# Fitting a Minibinder to a Strand Edge and Its Neighboring Helices

How does a small protein satisfy two kinds of chemistry at once? This site on a bacterial DUF3768 domain-containing protein offers a strand edge, whose backbone can form hydrogen bonds, beside a largely nonpolar helical surface bordered by polar and charged groups.

The target sequence: MASRGEDTCARNSDRQAQIRALNDRLRTVHRGGQMAATQGVCSLGIGVVPLILKAVSEFSDFTPDNDPYGEHDFGALWVEGHHVYWKVDYYDRNLIYGSPDPANPEVTTRVLTIMLASEY

The starting minibinder, 65 residues long: GGVEEREYRPEDYKYVLHVHEEPQELHGEEKILYIIDVYIYDLEKDGEPVPIRLIVRSPEELAAQ

Predicted starting complex, target first:
Amino acid sequence: MASRGEDTCARNSDRQAQIRALNDRLRTVHRGGQMAATQGVCSLGIGVVPLILKAVSEFSDFTPDNDPYGEHDFGALWVEGHHVYWKVDYYDRNLIYGSPDPANPEVTTRVLTIMLASEY
Amino acid sequence: GGVEEREYRPEDYKYVLHVHEEPQELHGEEKILYIIDVYIYDLEKDGEPVPIRLIVRSPEELAAQ
């Protein structure tokens, strides 16, 4: 019996591209999910938080080492002397469990969280 | 709450940050949700910015991840 691997591989590549597009949309234009920041990031103050948001929106330093599945779901950068991380997590619509299908926004609550490197 | 504005102009942008608290009842509990609305204005273009709504995460929520 032929394995499902052939269809699964093609479907997985499509799914990864769909996930990447949804993550990029949330990161760059802040739509299709929730934007969040830790108390540590927010405490950096009114003059720094918008710069962090802009820097995260413009982030493009994805490499095979830091983004092996091409989902664009994590990054690290320096903004105004602060070392920040951002990551995208995929939850179900109730925010209780992981999403059953991160490529499907109808069953996913996508959350991008910005945090200090020291909080990761 | 209050409106705080900081002018940052590398090029033609201005940033406005609205920091506020929203009382919410979640799962029968009264909670204070802290929200920062960030407005980015392109000073060379007409149009109202769409605010970026940031939900503030507590250390407890971070630990749950």

All structures and binding effects here are computed estimates, and none has been tested by experiment. Each round mutates the incumbent, the best binder design so far.

At the outset, the binder's fourth strand pairs with the target's edge through the backbones of binder Ile55 and Arg57. Binder Tyr15, Leu17, Ile36 and Val38 meet the helical surface.

## Round 1: V38K/I55A

What does V38K/I55A do to predicted affinity? It lowers it sharply, and the starting design stays.

Binder Val38 originally touches target Pro50 and Leu53, while binder Ile55 rests against target Gln34 and Ala36. The variant cannot be placed reliably on the target. Burying a charge and shortening a packing side chain could each be costly, but their effects cannot be separated here.

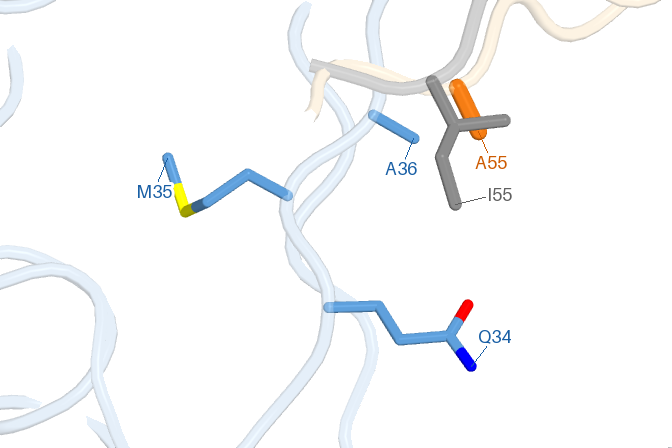
I55A near target Gln34, Met35 and Ala36, with the old side chain gray, the new one orange and target residues blue. Throughout, dashed lines are the polar contacts of just the one model drawn; the text goes by what most predictions agree on, which may be fewer bonds.

## Round 2: L54Y

Is predicted binding diminished in the L54Y variant? Yes, greatly, so leucine stays.

Binder Leu54 lies against target Met35 and Leu53, bridging strand and helix. With tyrosine, no dependable bound arrangement emerges. This nonpolar junction probably cannot accommodate a large ring tipped with a hydroxyl.

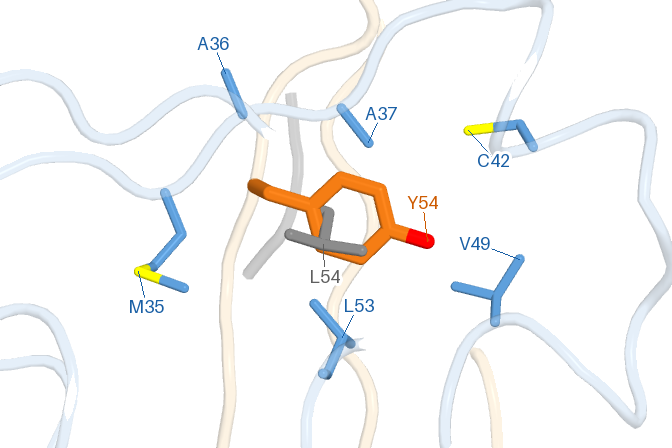
L54Y among target Met35, Ala37, Val49 and Leu53.

## Round 3: R57L

True or false: R57L changes modelled binding very little? False; it improves greatly, and this variant becomes the incumbent.

Leucine keeps arginine's backbone hydrogen bonds to target Ala37 and Gln39 and its packing against Ala36, though not against Ala37. Elsewhere, binder His27 gains contact with target Tyr91, and binder Gln65 hydrogen-bonds to target Thr113, while binder Val38 leaves target Pro50. A compact, uncharged side chain plausibly suits the surface around the alanine better.

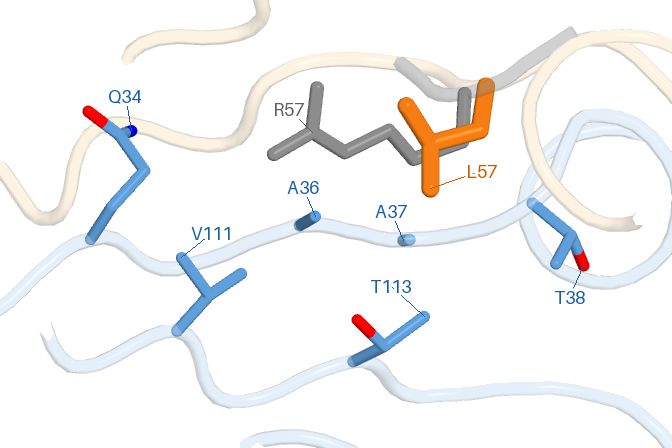
R57L beside target Ala36, Ala37, Val111 and Thr113.

## Round 4: R53Q/V56I

What does R53Q/V56I do to expected affinity? It lowers it, and neither mutation is kept.

Binder position 53 only grazes target Met35 before and after, and position 56 retains target Gln39 and Cys42. Farther away, binder His27 loses target Tyr91 and its backbone bond with target Leu95, and binder Ile36 loses target Cys42. New contacts with target Pro50 and Lys54 apparently do not compensate. This round alone cannot assign the blame.

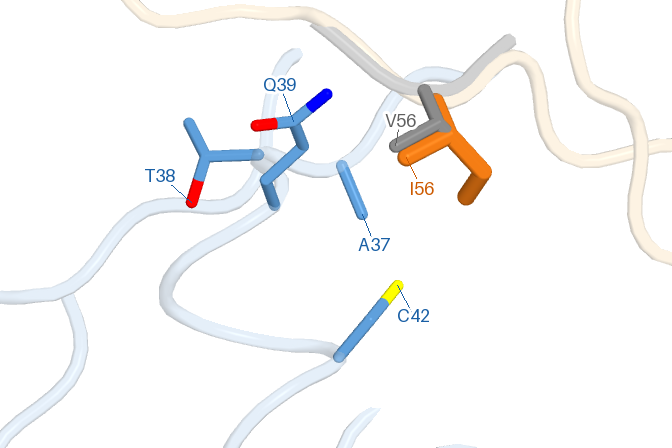
V56I, one of the paired mutations, near target Gln39 and Cys42.

## Round 5: V56I

Is computed binding diminished by V56I alone? No, it is essentially unchanged, and the incumbent keeps valine.

Both branched side chains touch target Gln39 and Cys42. Binder Tyr8 loses target Gly47, and binder Ile36 again loses target Cys42, at no evident cost. By inference, the previous decline comes from R53Q, alone or in combination, although its own faint contact does not explain why.

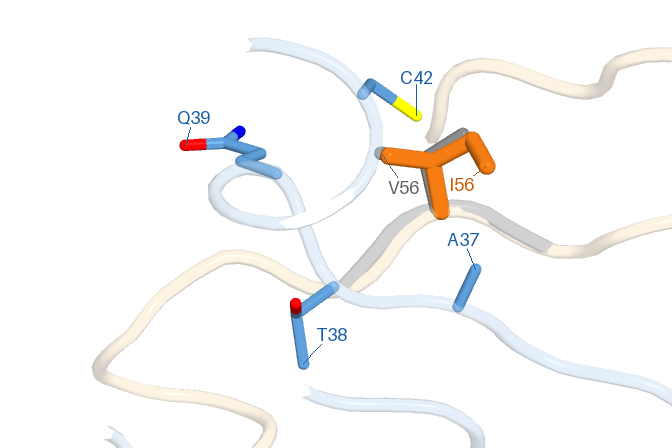
V56I beside target Ala37, Thr38, Gln39 and Cys42.

## Round 6: P10V

True or false: P10V makes little difference to predicted binding? False; binding improves greatly, and the mutation is carried forward.

Binder Pro10, on the first strand, has no lasting target contact. Valine reaches target Leu51 and Lys54, while binder Tyr8 gains target Ile46 and binder Glu11 forms a salt bridge with target Lys54. Binder Leu17, Ile36 and Ile52 give up some packing. Valine favors strands and restores the backbone NH that proline lacks, so it may help this whole segment settle against the helix.

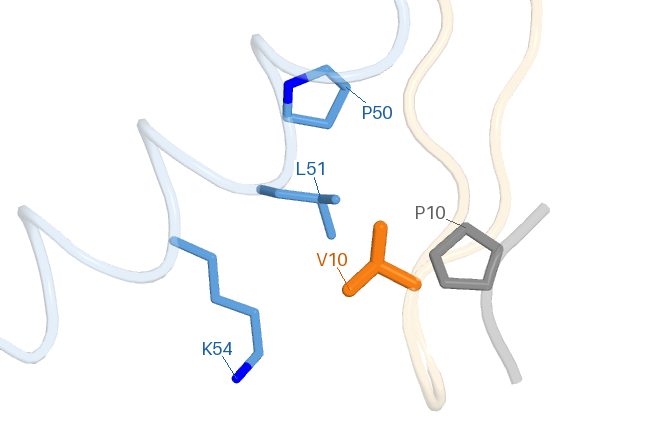
P10V facing target Pro50, Leu51 and Lys54.

## Round 7: R6Y/Y34P

What does R6Y/Y34P do to modelled affinity? It raises it, and both mutations enter the incumbent.

Binder Arg6 has no consistent partner on the target, whereas tyrosine lies against target Ile46. Binder position 34 makes no sustained contact either way. An aromatic ring covering a nonpolar side chain is an appealing explanation, but proline could influence the binder's shape, so the credit belongs to the pair.

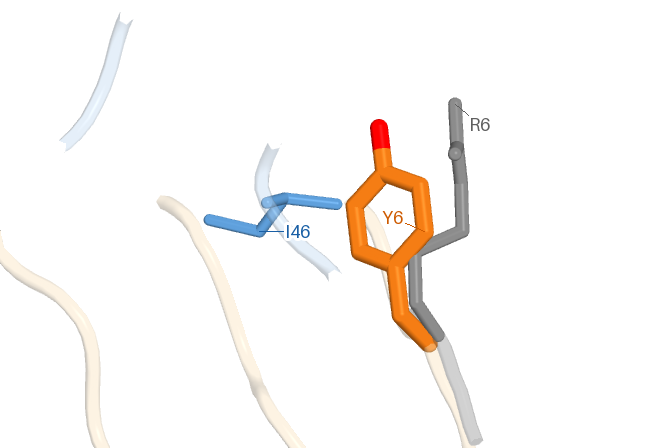
R6Y next to target Ile46.

## Round 8: L57Y

Is predicted binding diminished in the L57Y variant? Yes, and leucine is retained.

Tyrosine preserves the backbone bonds and the contact with target Ala36, even adding a hydrogen bond to target Gln34. However, binder His27 loses its packing with target Tyr91 and its hydrogen bonds to target Leu95. The larger ring may shift the binder enough to loosen that loop.

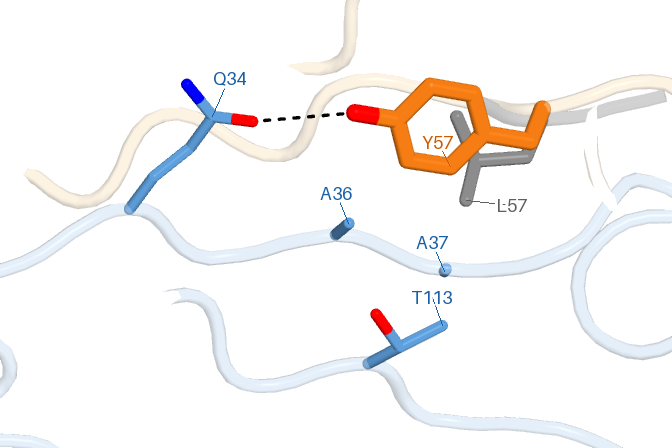
L57Y near target Gln34, Ala36, Ala37 and Thr113.

## Round 9: V38W

True or false: V38W hardly alters computed binding? False; binding deteriorates severely, and the incumbent stands.

Binder Val38 touches only target Leu53, while tryptophan also reaches target Val49 and Pro50. Yet binder Tyr8 loses that same proline, and binder Val10 loses target Leu51 and Lys54. The bulky ring seems to act as a wedge, gaining contacts at the first strand's expense.

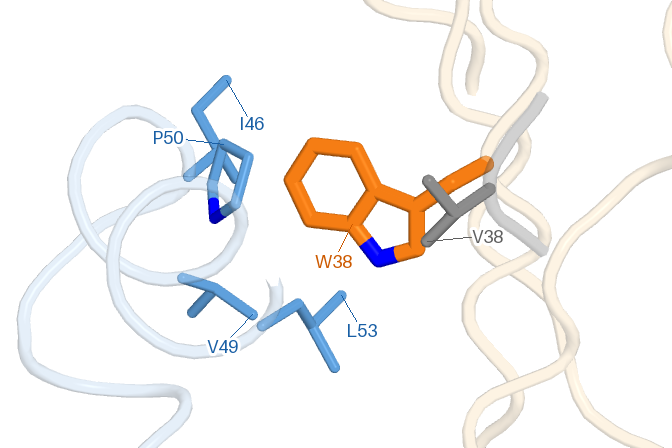
V38W against target Ile46, Val49, Pro50 and Leu53.

## Round 10: E11N

What does E11N do to predicted affinity? Nothing meaningful, so glutamate stays.

The salt bridge from binder Glu11 to target Lys54 gives way to a glancing contact from asparagine. This loop's charge pair probably contributes little overall, as often happens when water competes for both partners.

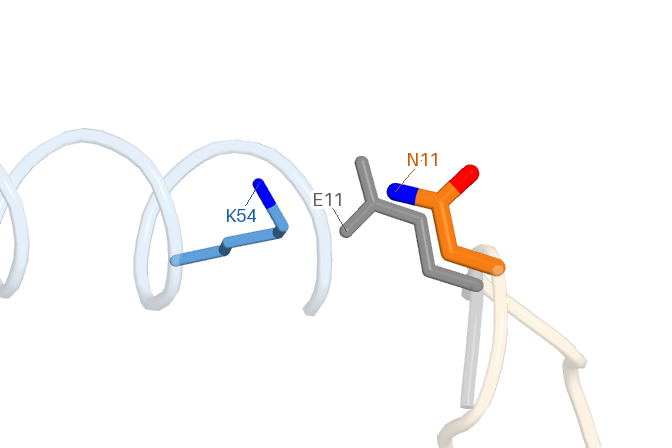
E11N beside target Lys54.

## Round 11: L57P

Is modelled binding diminished by L57P? Yes, and the mutation is dropped.

Leucine's packing against target Ala36 and its backbone bonds to target Ala37 and Gln39 dwindle to faint touches. Binder His27 also loses target Tyr91, and binder Leu62 loses target Met115 and Glu119. Proline cannot donate a backbone hydrogen bond, which likely helps unravel this end of the strand pairing.

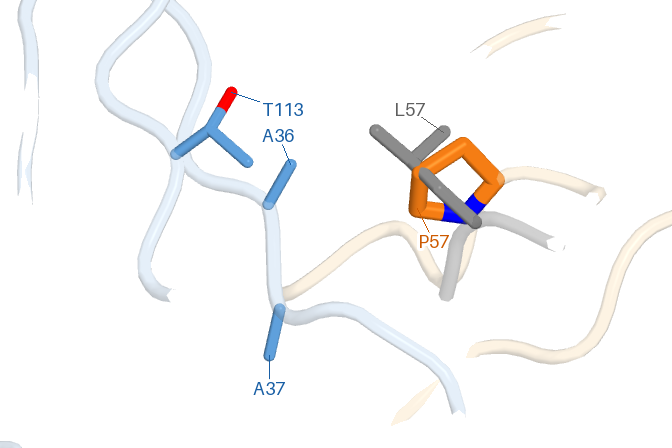
L57P near target Ala36, Ala37 and Thr113.

## Round 12: I52T

True or false: I52T changes expected binding very little? True, and the incumbent remains.

Threonine maintains isoleucine's contacts with target His30 and Met35 and adds a hydrogen bond to that histidine. Meanwhile, binder His27 loses its backbone pairing with target Leu95. The changes may offset each other, or this partly polar spot may simply accept either residue.

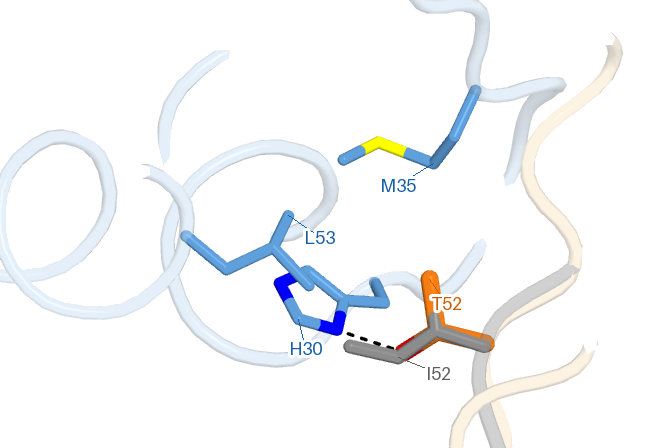
I52T among target His30, Met35 and Leu53.

## Round 13: I55V

What does I55V do to computed affinity? It holds steady, and isoleucine stays.

In the incumbent, binder Ile55 engages target Met35 and Ala37 through backbone hydrogen bonds, and valine does the same. Both residues favor strands, so the extra carbon appears dispensable.

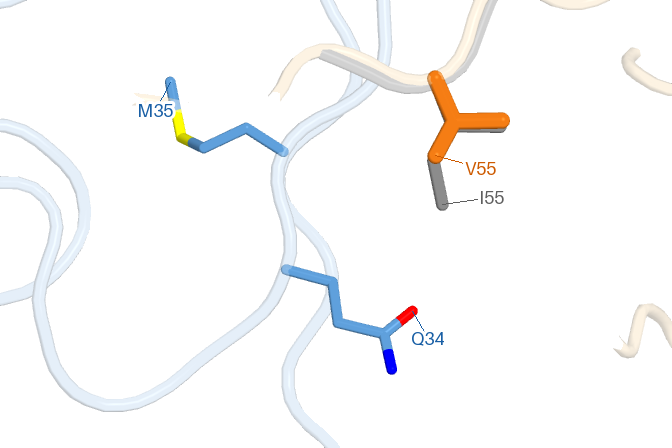
I55V alongside target Gln34 and Met35.

## Round 14: Y15L

Is predicted binding diminished in the Y15L variant? Yes, so tyrosine is kept.

Either residue touches target Pro50. With leucine, though, binder Tyr8 loses target Ile46 and Pro50, and binder Val10 loses target Leu51. This suggests that binder Tyr15, on the second strand, also braces the first against the helix.

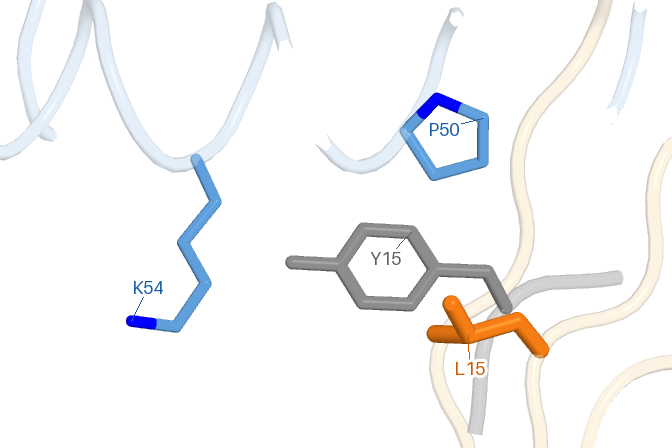
Y15L near target Pro50 and Lys54.

## Round 15: Y15E

True or false: Y15E leaves modelled binding much as it is? False; binding deteriorates, and the incumbent holds.

Glutamate still meets target Pro50, and binder Ile52 gains target Leu53, but the same first-strand contacts disappear as with leucine. Since a nonpolar and a charged replacement fare alike, the missing tyrosine ring is a likelier cause than the charge.

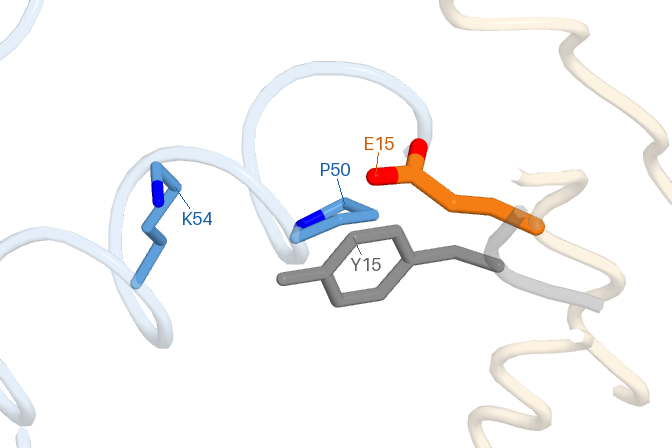
Y15E facing target Pro50 and Lys54.

## Round 16: L57N

What does L57N do to expected affinity? It lowers it, and leucine remains.

Asparagine retains the backbone bonds to target Ala37 and Gln39 but gives up the packing against Ala36. Binder His27 and Leu62 lose the same contacts as with proline. Because asparagine is roughly leucine's shape, nonpolar character appears to matter even when strand pairing survives.

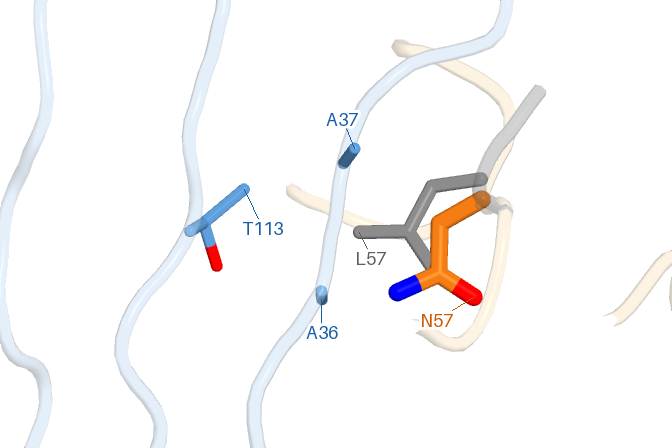
L57N beside target Ala36, Ala37 and Thr113.

## Round 17: Y15E/V56I

Is computed binding diminished by Y15E/V56I? Yes, and neither mutation is adopted.

Binder position 15 still touches target Pro50, and binder position 56 still touches target Gln39 and Cys42. The gains and losses elsewhere repeat those of Y15E alone. As V56I was neutral in an earlier incumbent, Y15E probably accounts for the decline.

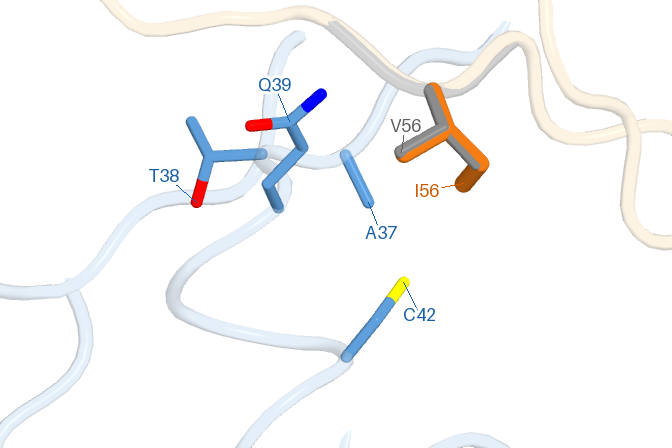
V56I, here combined with Y15E, near target Gln39 and Cys42.

## What does this target want from a binder?

The best design comes from round 7, carries R6Y/P10V/Y34P/R57L, and is predicted to bind far better than the start, with a confidently modelled interface.

Its sequence: GGVEEYEYRVEDYKYVLHVHEEPQELHGEEKILPIIDVYIYDLEKDGEPVPIRLIVLSPEELAAQ

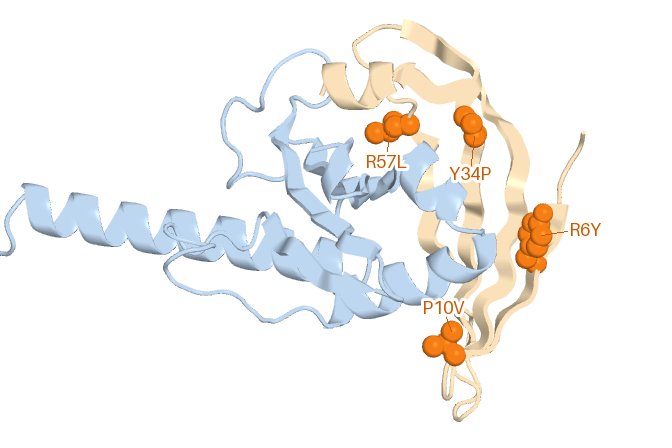
The final complex, with the target pale blue, the binder pale orange and side chains that differ from the start as orange spheres.

Along the target's strand edge, the predictions favor backbone pairing through binder positions 55 and 57, with medium-sized nonpolar leucines at 54 and 57. Valine or isoleucine serves at 55 and 56. Binder His27 and Leu62 extend the interface, and their contacts fade in several poorer variants.

Across the helical surface, the predictions favor broad nonpolar coverage from binder Tyr8, Val10 and an aromatic Tyr15, with a small valine at 38. Binder Tyr6 adds to that coverage, though its benefit is seen only together with Pro34. Binder positions 11 and 52 tolerate the neutral polar replacements tried.

The models argue against bulky rings at binder positions 38 and 54, against replacing Tyr15 with leucine or glutamate, and against arginine, tyrosine, asparagine or proline at 57. The V38K/I55A pair and R53Q also warrant caution. Here, a side chain is best judged by what happens across the whole interface as well as by the contacts it makes itself.